# Fitting a minibinder to cytochrome c

Our target was a cytochrome c from Pseudomonadota, a member of a family of heme proteins known for carrying electrons. The site was a patch of helices and loops with both hydrophobic and polar side chains.

Here is the target: MRLITWTFIGLTLSASALAVGMKHGDKHSMQHGSHGDHQPSADARVEVVFPAKTYDETLASMREHLRAVDLVIASVADGDYEKAATAAEKGLGIGHQHGVDGLQSGHSYMPPAMLSFGSTMHMNARELVVTLRDAEVTGDVAKVMSALNSVTKQCVGCHDAYKLKRGD

And here is the starting binder, 76 residues long: SNPYEEYSPETQAYFRAGDAAGEVMESDPDLSEDEILDRVIALLEKIAKKSSPKVRKHLNDYIKYYKKSRDAARAQ

Predicted structure:
């Protein structure tokens, strides 16, 4: 017997703005949640200045990362885990780069958190490659999606916090 | 053992600097920018002393930049 439960949430919202503040008391139990860590407003991102050449190379690298993520997703959707692993290794792995040794020269201009996002993304991409190759045998798509998310979380974290400015 | 031995000196420095930054950020989320930079610099200086000359050269680039950033944060 299938149980189909339809729950219509009443859309009535009560403006019972009971002045919760009436018990604030001086205690400064005030919420410091006004720091806006969950809602960017007016572009609260921190500006990071890169030299012009490094800026251009970084933007090109970001396009390559996005292209690699897209190819991973498309390959997994096709059931081709080896193609996905190759895409992740080539496009998200360290050493596939345009600089000396394949590493971007801009890393020494990054604030600590920005640097950590990038290095963690590359390390998680190595784990993603392993997970994708294992999925050739296991077929464990849920594990693949989790590993991919561990990579893309770093992308989102950095892009939510920082913006680049082209220096001279 | 060096988990990054297979990489170029520049890449080893990159991963070492990222590890140091991540460790500091995880240790205390309430640190000010100045305090974060102080701790990252201290970790990188320790790592640089134990690193090969080529890796140390690249780590010194991170240290130099972070010292400038810290001095700017302190000056307001």
């Amino acid at each position: 017997m299938r149980l189909i439960t339809w729950t219509f949430i009443g859309l009535t919202l009560s403006a019972s703005a009971l002045a919760v503040g009436m018990k604030h008391g001086d205690k400064h139990s005030m919420q410091h949640g006004s720091h806006g860590d969950h809602q960017p407003s007016a572009d609260a991102r921190v500006e990071v200045v890169f030299p012009a050449k490094t800026y251009d190379e970084t933007l090109a690298s970001m396009r390559e990362h996005l292209r690699a993520v897209d190819l991973v997703i498309a390959s997994v959707a096709d059931g081709d885990y080896e193609k996905a692993a190759t895409a992740a290794e080539k496009g998200l792995g360290i050493g596939h780069q345009h600089g000396v040794d394949g590493l971007q020269s801009g890393h020494s201009y990054m604030p600590p958190a920005m640097l950590s996002f990038g290095s963690t993304m590359h390390m998680n991409a190595r784990e993603l490659v392993v997970t994708l190759r294992d999925a050739e045998v296991t077929g464990d798509v849920a594990k693949v999606m989790s590993a991919l998310n561990s990579v893309t979380k770093q992308c989102v974290g950095c892009h939510d916090a920082y913006k680049l400015k082209r220096g001279d | 053992s060096n988990p990054y031995e297979e990489y170029s000196p520049e890449t080893q420095a990159y991963f070492r600097a990222g590890d140091a930054a991540g460790e500091v950020m995880e240790s205390d989320p309430d640190l000010s920018e100045d305090e974060i930079l102080d701790r990252v610099i201290a970790l990188l200086e320790k790592i640089a002393k134990k690193s090969s000359p080529k890796v140390r050269k690249h780590l010194n680039d991170y240290i130099k930049y972070y010292k400038k950033s810290r001095d700017a944060a302190r000056a307001q």

Every structure and binding verdict here came from computation, with no experiment behind it.

At the start, the binder's opening loop met target Arg126, and its first helix lay against target Ile94, Ser119 and His122. Its second helix touched target Pro112, and its third covered the target's surface around Ser108. We will call the best design at any moment the incumbent.

## Trial 1: Ser8Asp, Met25Leu, Ile36Thr

Ser8Asp, Met25Leu and Ile36Thr versus the incumbent, in predicted binding: a large advantage to the incumbent. The variant could not be placed reliably. Previously, binder Ser8 had hydrogen-bonded to target Asp101, Met25 had grazed target Ala113, and Ile36 had rested on target Pro112. Charge repulsion and lost hydrophobic contact were both plausible, but could not be separated.

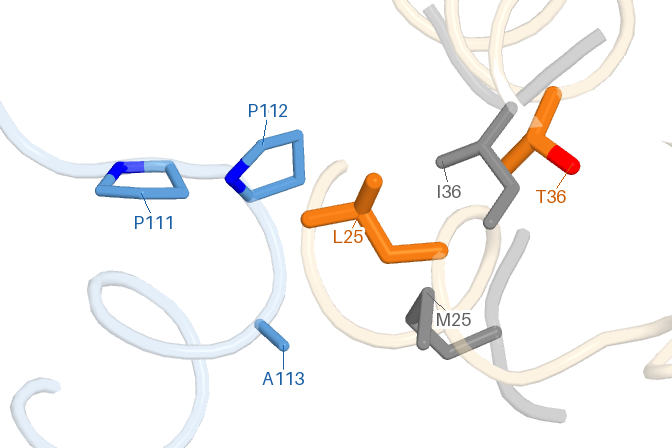
Met25Leu and Ile36Thr, overlaid on the earlier pose, with old side chains gray, new ones orange, and target Pro111, Pro112 and Ala113 blue. These views use one predicted model apiece and draw its polar contacts as dashes; some don't hold up in repeat predictions, and the text doesn't count them.

## Trial 2: Tyr66Phe

When Tyr66Phe went into the binder, predicted affinity fell sharply. This third-helix tyrosine had hydrogen-bonded to the backbone of target Met110 and leaned against target Pro111 and Pro112. Phenylalanine touched target Pro112 and Leu115 but lacked the hydroxyl, which may have helped seat the ring.

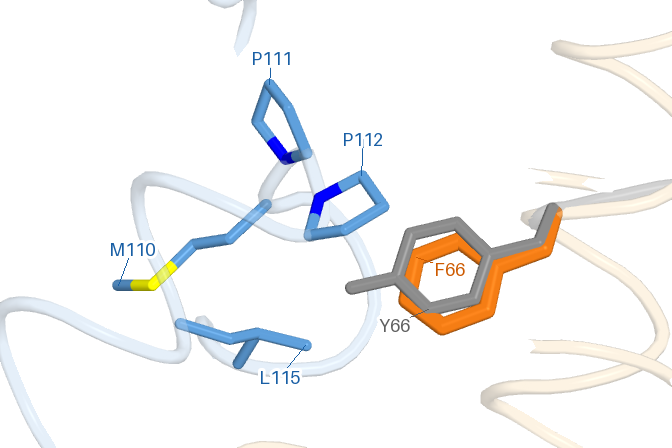
Tyr66Phe beside target Met110, Pro111, Pro112 and Leu115, with the old binder overlaid on the new pose.

## Trial 3: Thr11Glu, Asp61Asn, Ala73Arg

For the Thr11Glu, Asp61Asn and Ala73Arg variant, predicted affinity rose, and all three swaps were carried forward. First-helix Glu11 kept threonine's contact with target Ile94, while neither third-helix newcomer held a steady contact. The pose shifted, bringing binder Val40 onto target Pro112 and separating binder Glu10 from the like-charged target Asp101. Less repulsion may have helped, though no single swap could take the credit.

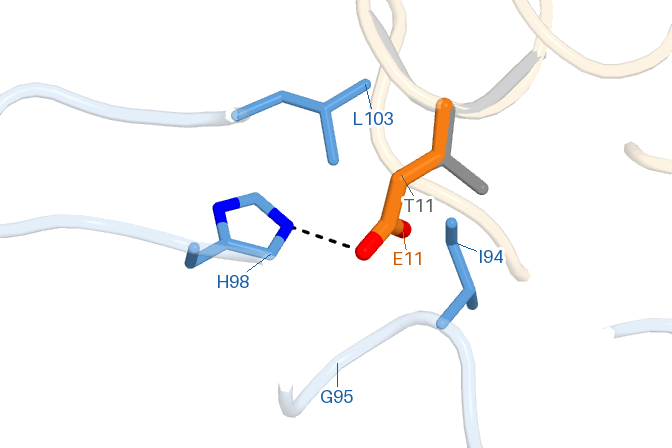
Thr11Glu near target Ile94, His98 and Leu103, with the old binder overlaid on the new pose.

## Trial 4: Tyr62Phe

The bottom line on Tyr62Phe was poorer predicted binding. Either ring on the third helix met target His107, Ser108 and Leu115, so local contacts did not explain it. The binder did move, and its Tyr14 lost touch with target Leu103, suggesting an indirect cost.

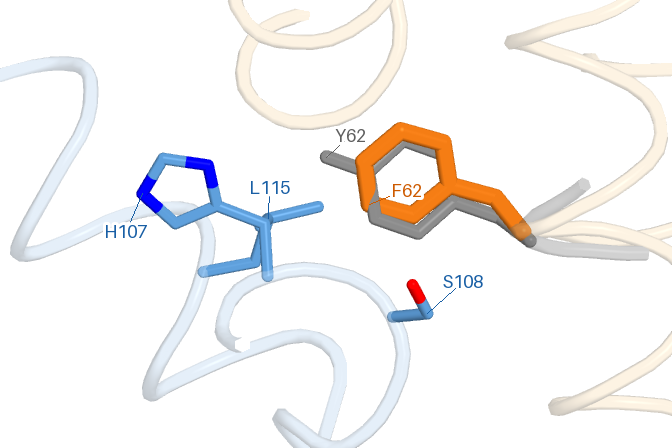
Tyr62Phe beside target His107, Ser108 and Leu115.

## Trial 5: Tyr14Phe

Tyr14Phe yielded a binder expected to grip less firmly than the incumbent. On the first helix, Tyr14 had nestled among target Ile94, Leu103, His107, Leu115, Ser119 and His122, hydrogen-bonding to the target backbone at Gly118 and Ser119. Phenylalanine kept much of the packing but lost those bonds, along with Leu103 and His107. The hydroxyl probably anchored the ring.

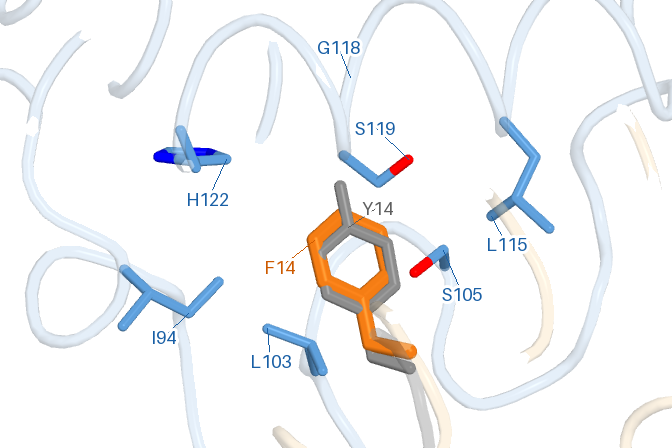
Tyr14Phe among target Ile94, Leu103, Leu115, Gly118, Ser119 and His122.

## Trial 6: Tyr14Ser

Tyr14Ser versus the incumbent, in modelled binding: the incumbent by a wide margin. No dependable pose emerged. Serine offered a hydroxyl too, but presumably could neither fill the ring's space nor reach the target backbone.

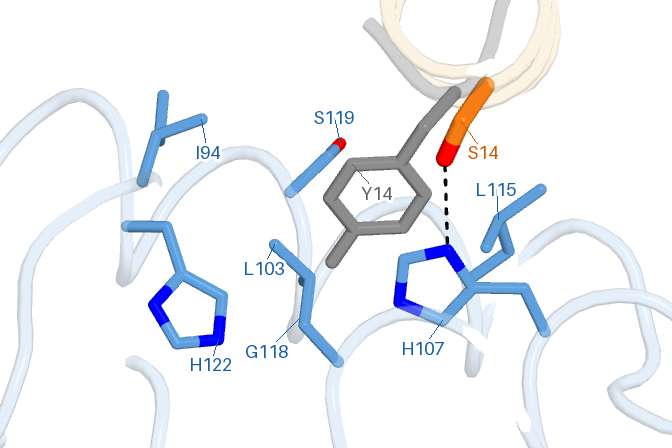
Tyr14Ser among target Ile94, His107, Leu115, Gly118, Ser119 and His122.

## Trial 7: Tyr7Ile, Glu10Asp, Tyr62Phe

With Tyr7Ile, Glu10Asp and Tyr62Phe in the binder, computed affinity fell. In the opening loop, Ile7 kept target Ile94 but lost the hydrogen bond to target Arg126. The shorter Asp10 gave up packing and a backbone hydrogen bond at target Leu103. Binder Phe62 kept its neighbours, but that swap had already hurt alone, so the others' share was unclear.

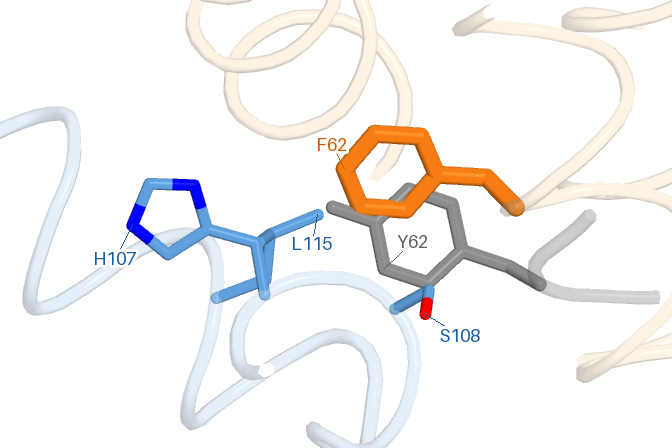
Tyr62Phe with target His107, Ser108 and Leu115.

## Trial 8: His58Tyr

For the His58Tyr variant, predicted affinity rose, making it the incumbent. Histidine on the third helix had no lasting partner, whereas tyrosine lay against target Gln104 and hydrogen-bonded to it through its own backbone. As the pose adjusted, binder Asn61 and Tyr62 also engaged Gln104, though Tyr62 left target His107. That gathering around one glutamine likely explained the gain.

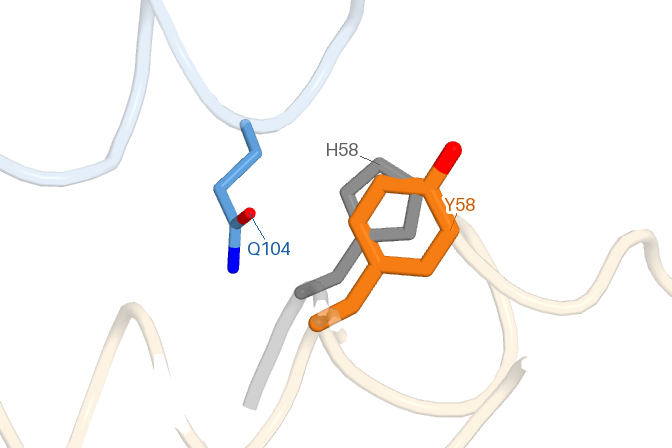
His58Tyr beside target Gln104.

## Trial 9: Phe15Tyr, Gly18Arg, Tyr66His

The bottom line on Phe15Tyr, Gly18Arg and Tyr66His was much poorer predicted binding. The variant found no convincing placement. Binder Gly18 had sat close enough for its backbone to hydrogen-bond to target Ser116, so arginine may have been too bulky. But the binder's contacting rings at 15 and 66 changed too, leaving the cause unresolved.

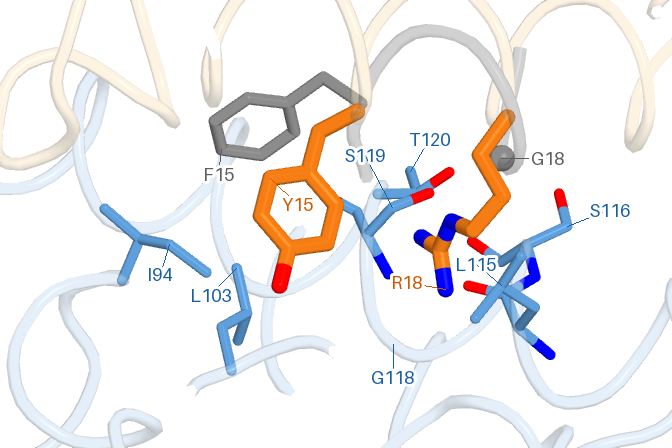
Phe15Tyr and Gly18Arg, overlaid on the earlier pose, near target Ile94, Leu115, Ser116 and Ser119.

## Trial 10: Tyr66Val

Tyr66Val yielded a binder predicted to grip far less firmly. Valine retained target Pro112 but lost Pro111 and the Met110 hydrogen bond. The pose changed, and binder Glu11 lost target Ile94 and His98. A short, branched side chain apparently could not replace tyrosine's reach.

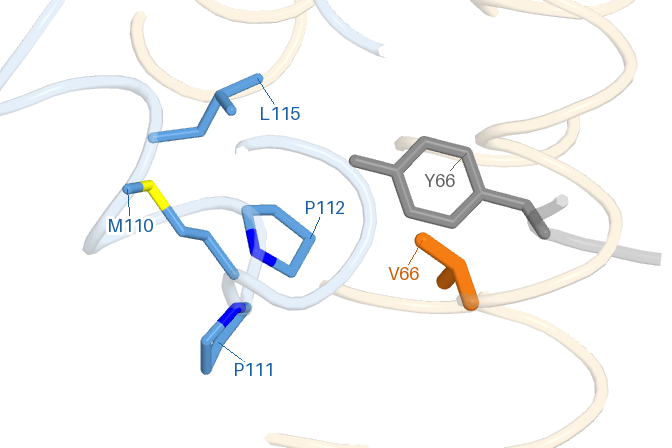
Tyr66Val beside target Met110, Pro111, Pro112 and Leu115.

## Trial 11: Ile36Trp

Ile36Trp versus the incumbent, in computed binding: a large advantage to the incumbent. On the second helix, tryptophan kept target Pro112 and added Ala113. Yet the binder shifted, and its Glu11 lost a hydrogen bond to target His98. The extra bulk may have levered the interface out of position.

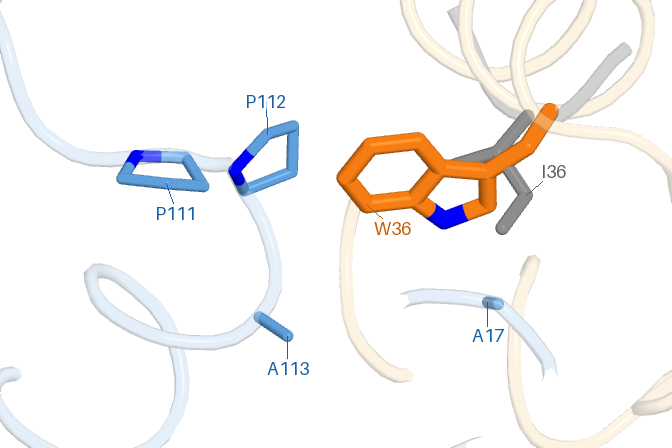
Ile36Trp near target Pro111, Pro112 and Ala113, with the old binder overlaid on the new pose.

## Trial 12: Glu10Gln, Tyr14Phe, Met25Ser

When Glu10Gln, Tyr14Phe and Met25Ser went in, predicted affinity dropped steeply. Along the first helix, Gln10 lost hydrogen bonds to the target backbone at Leu103 and Gln104, Phe14 lost those at Gly118 and Ser119, and Ser25 let go of target Ala113. Tyr14Phe had hurt alone, and its companions probably deepened the loss.

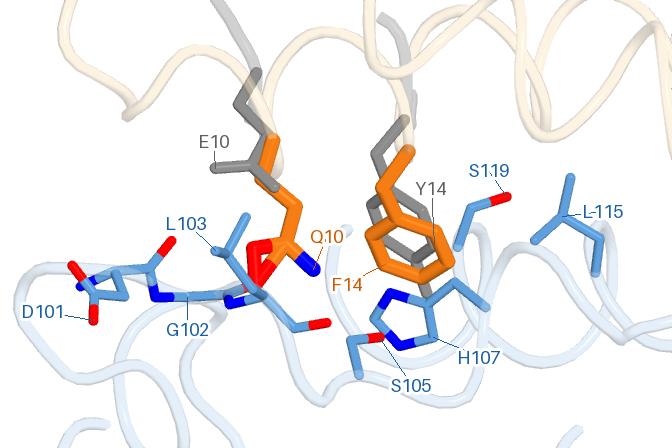
Tyr14Phe and Glu10Gln near target Leu103, His107, Leu115 and Ser119.

## Trial 13: Ala21Ile

For the Ala21Ile variant, modelled affinity rose, and it became the incumbent. This first-helix alanine had reached only target Pro112. Isoleucine also reached target Leu115 and Ser116, plausibly filling spare room with hydrophobic bulk. In the adjusted pose, binder Tyr62 hydrogen-bonded to target His107. Binder Tyr66 lost its bond to target Met110, so that bond was dispensable in this setting.

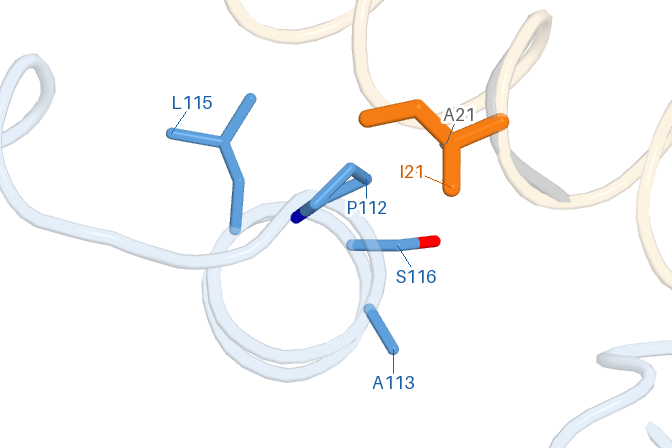
Ala21Ile near target Pro112, Leu115 and Ser116, with the old binder overlaid on the new pose.

## Trial 14: Tyr7Phe

The bottom line on Tyr7Phe was roughly unchanged predicted binding, so the incumbent stayed. Phenylalanine lost the hydrogen bond to target Arg126 but still lay against it and Ile94, and added target Met123. Here, ring packing seemed sufficient.

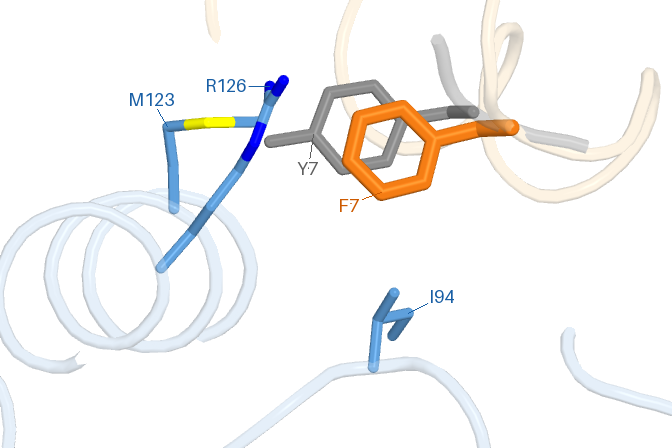
Tyr7Phe beside target Ile94, Met123 and Arg126.

## Trial 15: Phe15Ile

Phe15Ile yielded a binder expected to hold the target less firmly. Isoleucine kept target Ile94 and Met123 but lost Ser119 and His122, and binder Glu10 slipped off target Leu103. Hydrophobicity alone seemed insufficient where a broad ring had spanned the patch.

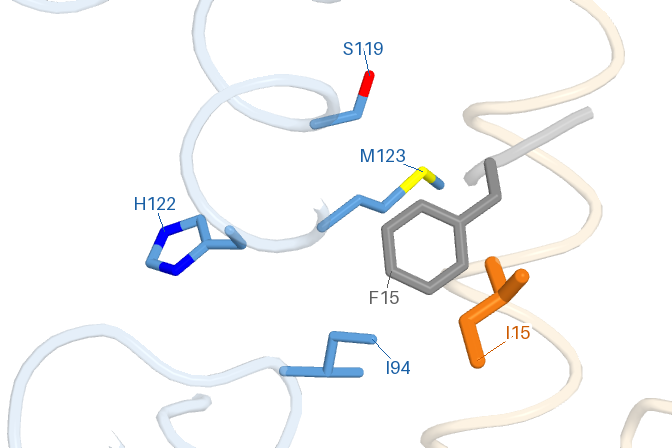
Phe15Ile among target Ile94, Ser119, His122 and Met123.

## Trial 16: Glu6Asp, Tyr62Arg, Tyr65Phe

Glu6Asp, Tyr62Arg and Tyr65Phe versus the incumbent, in predicted binding: the incumbent by far. The binder's shorter Asp6 lost the salt bridge to target Arg126. Its Arg62 merely brushed target Gln104, His107 and Leu115, where tyrosine had packed, and its Phe65 traded target His107 for Tyr109. Any of these could have contributed.

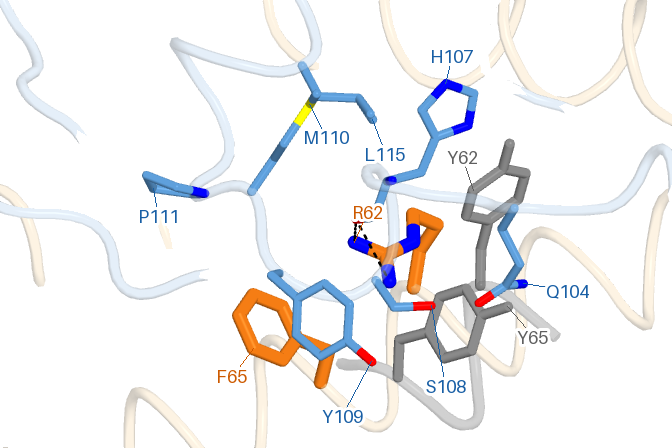
Tyr62Arg and Tyr65Phe near target Gln104, His107, Ser108, Tyr109 and Leu115.

## Trial 17: Glu33Gln

With Glu33Gln in the binder, predicted affinity fell. The second-helix glutamate had skimmed target Pro111 and Pro112, while glutamine settled against Pro112. The pose moved and binder Asn61 stopped packing against target Gln104, but the contacts offered no clear explanation.

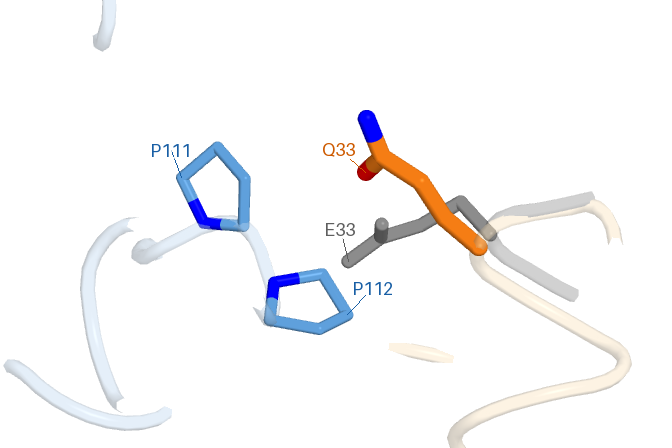
Glu33Gln beside target Pro111 and Pro112, with the old binder overlaid on the new pose.

## What this target wants from a binder

The best design came from trial 13 and carried Thr11Glu, Ala21Ile, His58Tyr, Asp61Asn and Ala73Arg. Its predicted binding was far better than the starting binder's, with a confidently modelled interface.

Here is its sequence: SNPYEEYSPEEQAYFRAGDAIGEVMESDPDLSEDEILDRVIALLEKIAKKSSPKVRKYLNNYIKYYKKSRDARRAQ

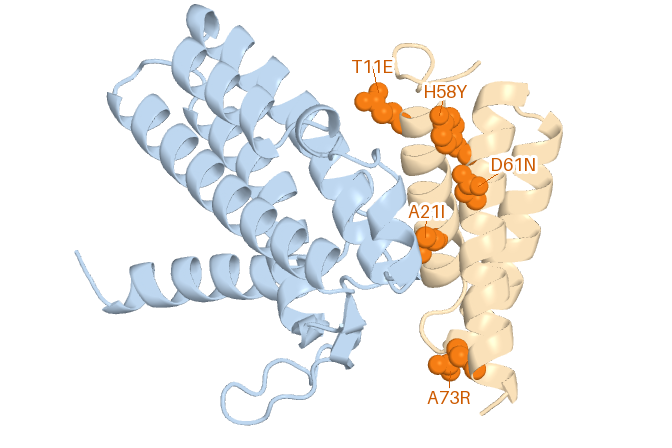
The whole final complex, with the target pale blue, the binder pale orange, and side chains that differ from the start as orange spheres.

So what did the predictions favor? On the binder's first helix, they favored an aromatic centre: Tyr14, with both ring and hydroxyl, and Phe15 spanning target Ile94 and His122. Further along, they preferred isoleucine to alanine at 21, against target Pro112 and Leu115.

On the third helix, they favored tyrosines at 58, 62 and 66, facing target Gln104, His107 and Pro112 respectively. Binder position 7 accepted tyrosine or phenylalanine. The binder's long, acidic Glu6 and Glu10 and its tiny Gly18 looked worth keeping, though they were only changed alongside other residues.

The predictions discouraged removing the binder's hydroxyls at 14, 62 or 66, replacing its rings at 14, 15 or 66 with smaller side chains, putting tryptophan at 36, and exchanging Glu33 for glutamine.